The binder covers a mostly helical surface on the CID domain of human Pcf11, a pre-mRNA cleavage complex protein. Proline, methionine, isoleucine and leucine form a hydrophobic strip there, bordered by acidic side chains. The binder, a 66-residue miniprotein, lays two helices against it.

Target sequence: AREDACRDYQSSLEDLTFNSKPHINMLTILAEENLPFAKEIVSLIEAQTAKAPSSEKLPVMYLMDSIVKNVGREYLTAFTKNLVATFICVFEKVDENTRKSLFKLRSTWDEIFPLKKLYALDVRVNSLD

Starting binder: MTPRERMMQILRNNLVYFNADAAESRRLLAEGKLSKVNAAKTARYLSILMGMKRRMHRMLAALAAQ

Modelled complex:
Amino acid sequence: AREDACRDYQSSLEDLTFNSKPHINMLTILAEENLPFAKEIVSLIEAQTAKAPSSEKLPVMYLMDSIVKNVGREYLTAFTKNLVATFICVFEKVDENTRKSLFKLRSTWDEIFPLKKLYALDVRVNSLD
Amino acid sequence: MTPRERMMQILRNNLVYFNADAAESRRLLAEGKLSKVNAAKTARYLSILMGMKRRMHRMLAALAAQ
């Protein structure tokens, strides 16, 4: 059951190649349904941000955002762990227009992620931009 | 609201978005003005939407039977 749920999630996640609201919403619903497997699902999403082509990385970041805002709970803790590394990995590999979208996304996180993590993220981003 | 009722409402709300995107995708394909590449991408997206829609309907039916 766990392996099947994660395999099914990974397959649908790999099909998320642009900012599709219904697709992101469905993956968010499935994340909530699989809350006991939050660590595994977060690992899949983080892996997808790394392996997706540059043009397909932003939709995966929007998925992370949707899950932390709409489900939260164990997902918030799990995504927080590697937030800086994940964001920076994406930020380094995408074009200027996508970086602008990432700045916009970051601007919505002040009341979501711990401020200490956000400060560390902002310092790293400023050194690279 | 119970967790069951909440999930059913979320699923119904998302079906509105599925139906809108599917309708637009079908309209674009029917018009025949898309490039070959964009027509293929649109058809693939429509296929993905229909699969997710079937899954959402199964989830709704299961919740309603409880």

All structures here are computed, and each change in binding reflects how a prediction model rates the interface, with nothing measured.

## Trial 1: L11 and F18

Q: What follows from L11→V and F18→Y in the binder's first helix?

A: The pair is expected to reduce affinity sharply. Originally L11 rests on target I29 and binder F18 on target P22, but the variant cannot be placed reliably. A shorter side chain or an added hydroxyl might spoil these nonpolar contacts.

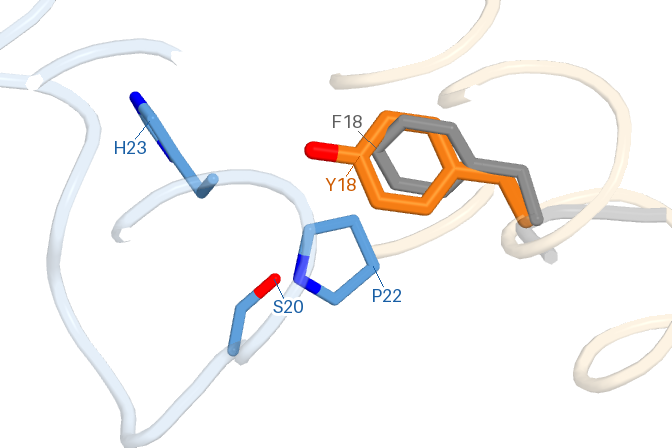
F18→Y near target S20, P22 and H23, with the old binder overlaid on the new pose (old side chain gray, new orange, target blue). These views use one predicted model apiece and draw its polar contacts as dashes; only those that persist from model to model count as bonds in the text.

## Trial 2: R44 and M52

Q: How does the second helix take R44→I with M52→K?

A: A large loss of affinity is predicted, and the binding geometry becomes uncertain. Isoleucine cannot keep R44's salt bridge to target D15, and lysine brings charge where M52 meets target H23 and M26. Either could be responsible.

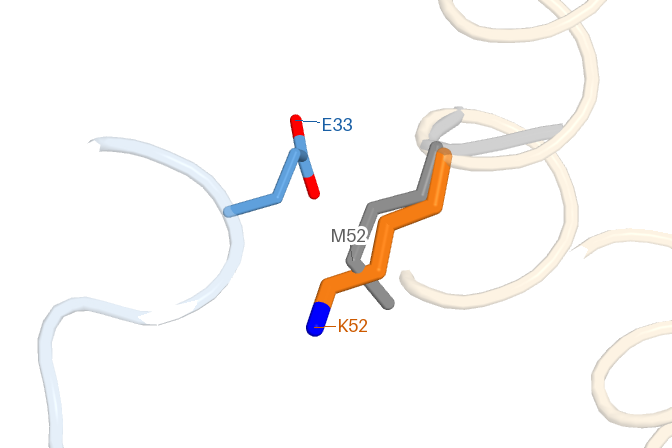
M52→K with target E33, the old binder overlaid on the new pose.

## Trial 3: N14

Q: What does N14→I do alone?

A: It is expected to reduce affinity greatly. N14, in the first helix, hydrogen-bonds to target N25 and the backbone of target P22. Isoleucine's side chain can do neither, which may be why no dependable pose emerges.

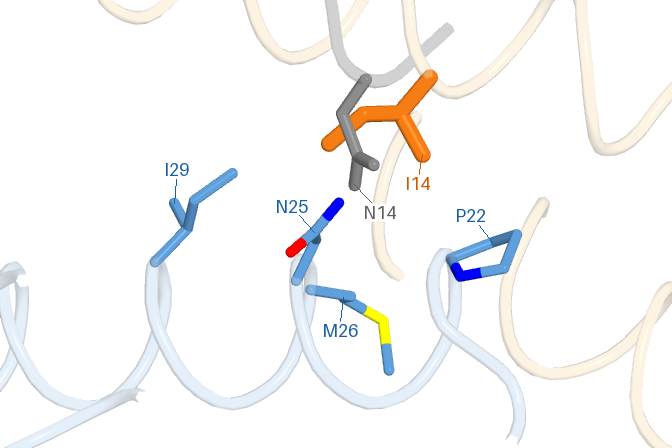
N14→I beside target P22, N25, M26 and I29.

## Trial 4: D21 and M52

Q: And D21→Q together with M52→D?

A: Predicted affinity falls steeply, leaving no clear docking arrangement. Binder D21 originally touches target P22. Aspartate at 52 seems poorly suited to target M26, being short and charged, though its effect is not isolated.

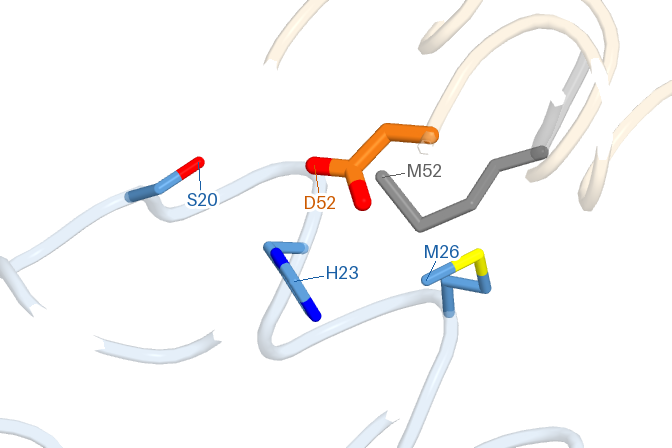
M52→D near target S20, H23 and M26.

## Trial 5: Y17 and D21

Q: What comes of making the first helix less polar with Y17→F and D21→I?

A: These mutations are expected to reduce affinity markedly, and the modelled placement is unreliable. Y17 lies against target K21 and P22 and hydrogen-bonds to that lysine. Removing its hydroxyl, or the charge at binder position 21, may be costly.

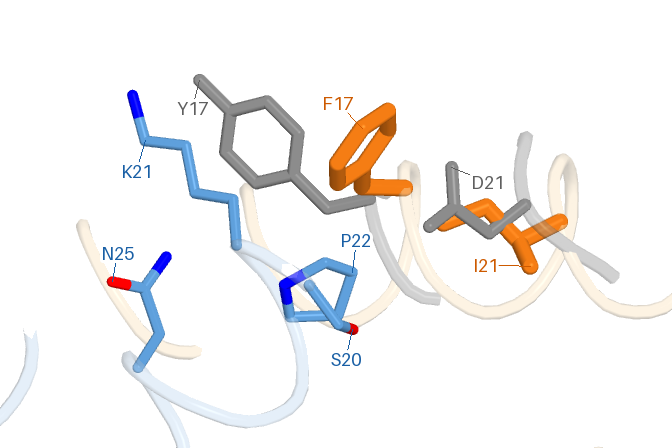
Y17→F and D21→I with target S20, K21, P22 and N25.

## Trial 6: M7 and I48

Q: How do M7→R and I48→Q fare, one on each helix?

A: Much lower affinity is expected. M7 covers target I29 and I48 leans on target D15, so polar replacements may weaken the packing. Without a trustworthy pose, the cause stays open.

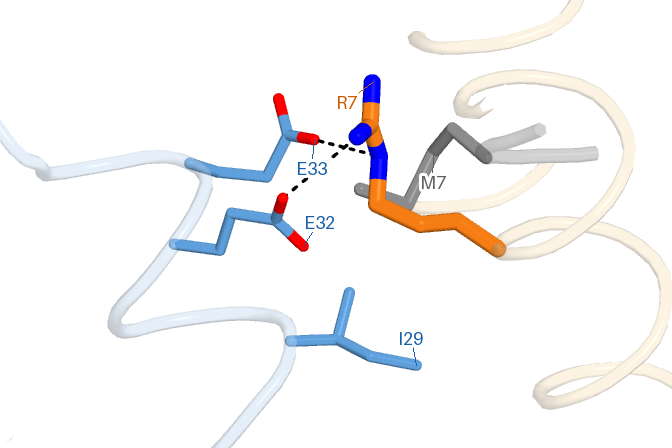
M7→R near target I29, E32 and E33.

## Trial 7: M52

Q: The start remains the best design so far. What does M52→F do to it?

A: This mutation is expected to enhance affinity, and it is carried forward. Phenylalanine keeps methionine's contacts with target H23 and M26 and also reaches target S12. A broad, uncharged ring probably fills this site more completely.

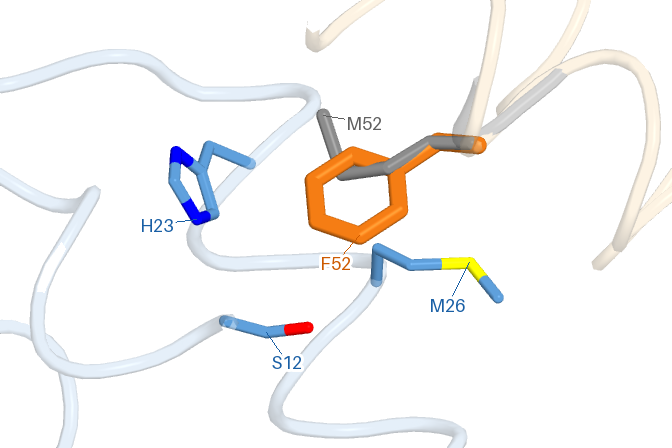
M52→F among target S12, H23 and M26.

## Trial 8: M59

Q: With F52 in place, what about M59→R in the second helix?

A: Predicted affinity drops heavily. M59 touches target E33, while arginine forms a salt bridge with it and also reaches target L30. However, binder R6 loses its salt bridge to target E32, so the new pairing may come at a neighbour's expense.

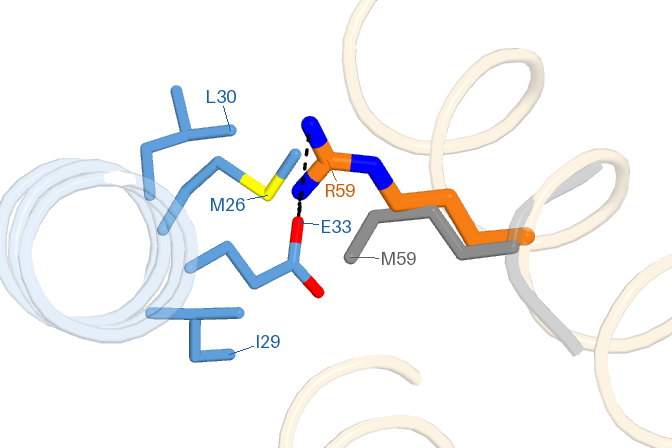
M59→R with target M26, I29, L30 and E33.

## Trial 9: N14 again

Q: How does a small polar replacement, N14→T, compare?

A: It is expected to reduce affinity. Threonine touches target I29 but gives up the hydrogen bonds to target P22 and N25, and binder F52 loses target S12. Together with N14→I, this suggests that asparagine's amide is what matters.

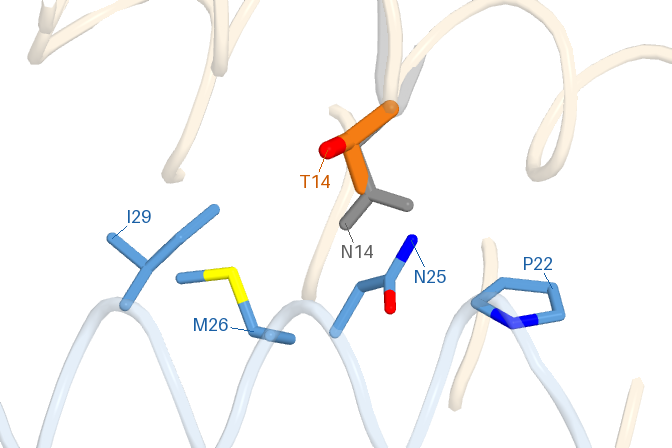
N14→T beside target P22, N25, M26 and I29.

## Trial 10: R4 and F52

Q: What if R4→A accompanies the reversal F52→M?

A: Lower affinity is predicted. Position 4 has no lasting target contact with either side chain, whereas methionine at 52 loses target S12. Binder M7 gains target E33, and M59 shifts from that residue to target L30. Given trial 7, losing the ring is the likelier cause.

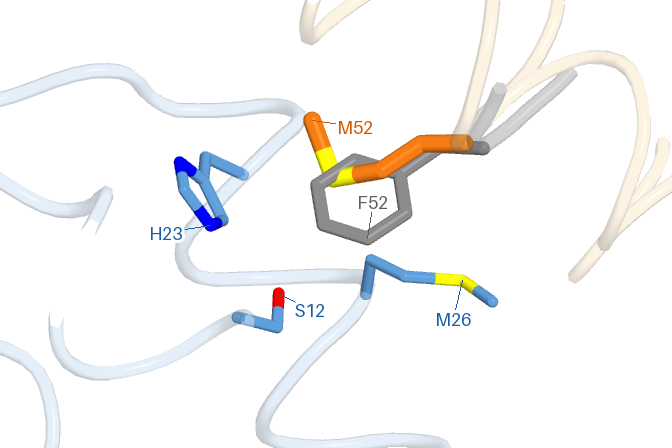
F52→M among target S12, H23 and M26.

## Trial 11: I10 and M56

Q: What happens when I10→A and M56→S shrink a side chain on each helix?

A: Together they are expected to enhance affinity greatly, and both are kept. A10 still meets target I29, while S56 only grazes target M26, where methionine had packed.

Elsewhere, binder N14 gains packing on target P22 as D21 loses it, M7 gains target E33, and M59 trades E33 for target L30. Smaller side chains may let the helices settle better, but neither mutation can be credited alone.

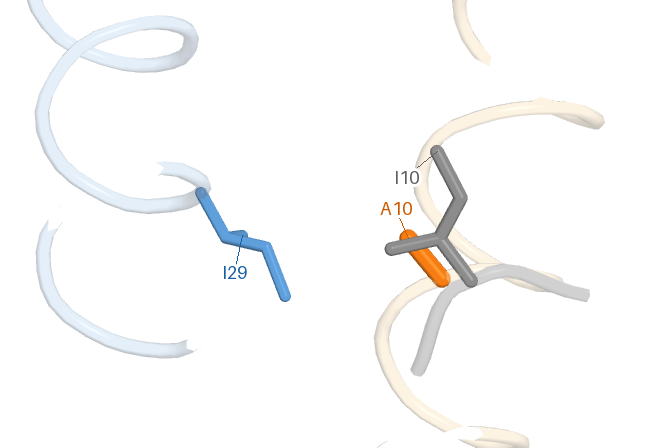
I10→A next to target I29.

## Trial 12: M7 and F18

Q: On this background, what do M7→R and F18→L bring?

A: A slight gain in affinity is expected, so both join the best design so far. M7, by now against target E32 and E33, gives way to an arginine that forms a salt bridge with E33. L18 retains target P22 but loses the ring's contact with target M26. Binder D21 and M59 regain target P22 and E33, respectively. The charge pairing plausibly helps, although it is not tested separately.

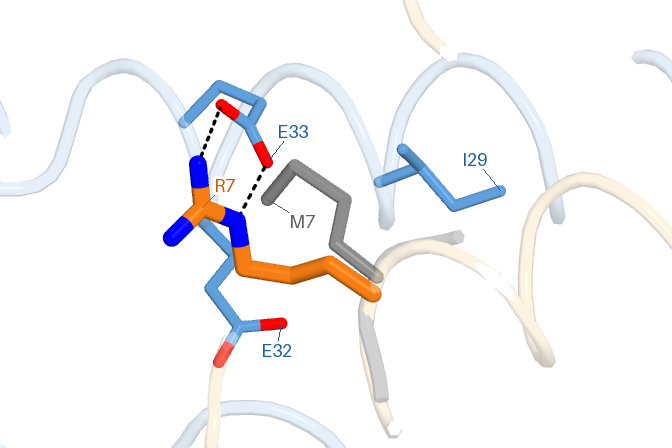
M7→R near target I29, E32 and E33.

## Trial 13: I48 and F52

Q: Where does I48→Q with F52→M lead?

A: The pair is expected to reduce affinity slightly. Q48 still lies on target D15, but M52 loses target S12, and binder R7 and M59 let go of target E33. This variant shares R7, Q48 and M52 with trial 6, so the milder outcome suggests that their effects depend on the surrounding residues.

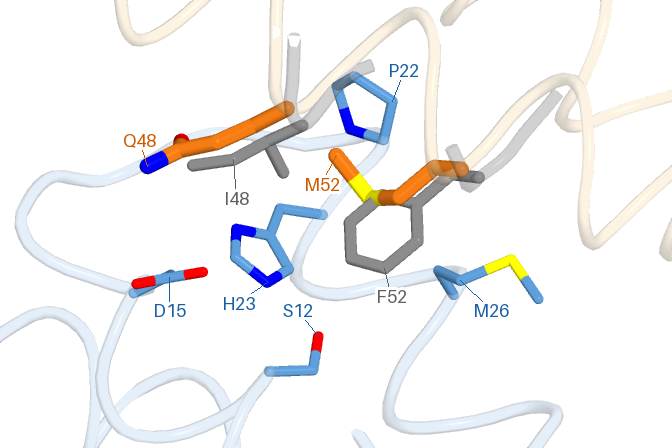
F52→M and I48→Q with target S12, D15, P22, H23 and M26.

## Trial 14: R44 and M59

Q: What is the effect of R44→H and M59→I?

A: Predicted affinity is essentially unchanged, and neither is kept. H44 loses the salt bridge to target D15, and I59 merely brushes target M26, L30 and E33. Binder R55 leaves target M26 and L30 to hydrogen-bond with target S12, while R7 gains target E32. These new contacts may offset the losses.

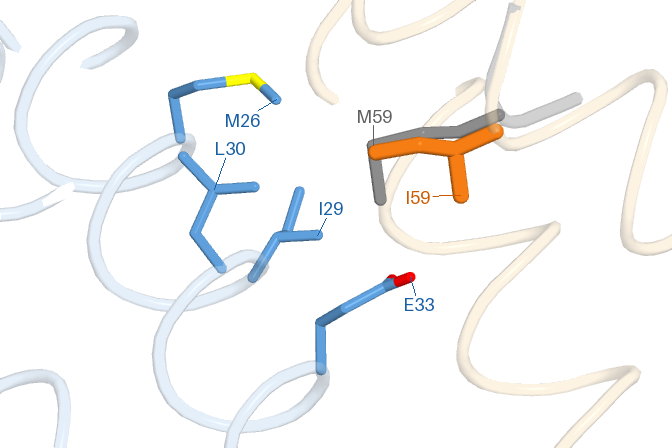
M59→I with target M26, I29, L30 and E33.

## What the target wants

The best design overall comes from trial 12. It carries M7→R, I10→A, F18→L, M52→F and M56→S, and its predicted affinity is far above that of the start.

Final binder: MTPRERRMQALRNNLVYLNADAAESRRLLAEGKLSKVNAAKTARYLSILMGFKRRSHRMLAALAAQ

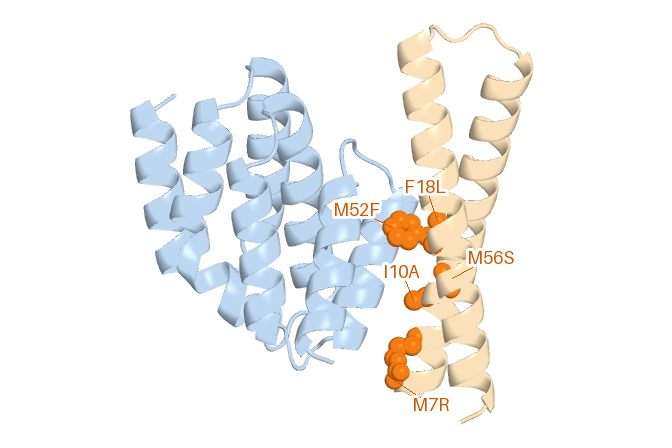
The final complex, with the target pale blue, the binder pale orange and side chains that differ from the start as orange spheres.

The predictions favor asparagine at binder position 14, hydrogen-bonding to target P22 and N25, and phenylalanine at 52, spanning target S12, H23 and M26. They also favor small residues at 10 and 56, taken as a pair. Around these, the preferred design sets nonpolar L11 on target I29, Y17 and L18 on target P22, and Y45 on the target loop at F18 and S20.

Along the acidic border, binder arginines 6, 7 and 44 pair with target E32, E33 and D15, though the last pairing appears replaceable. An extra salt bridge does not always help, as the predictions prefer an uncharged side chain at 59 to arginine. They also discourage removing the amide at 14 and, on the evidence of paired mutations only, placing a charge at 52.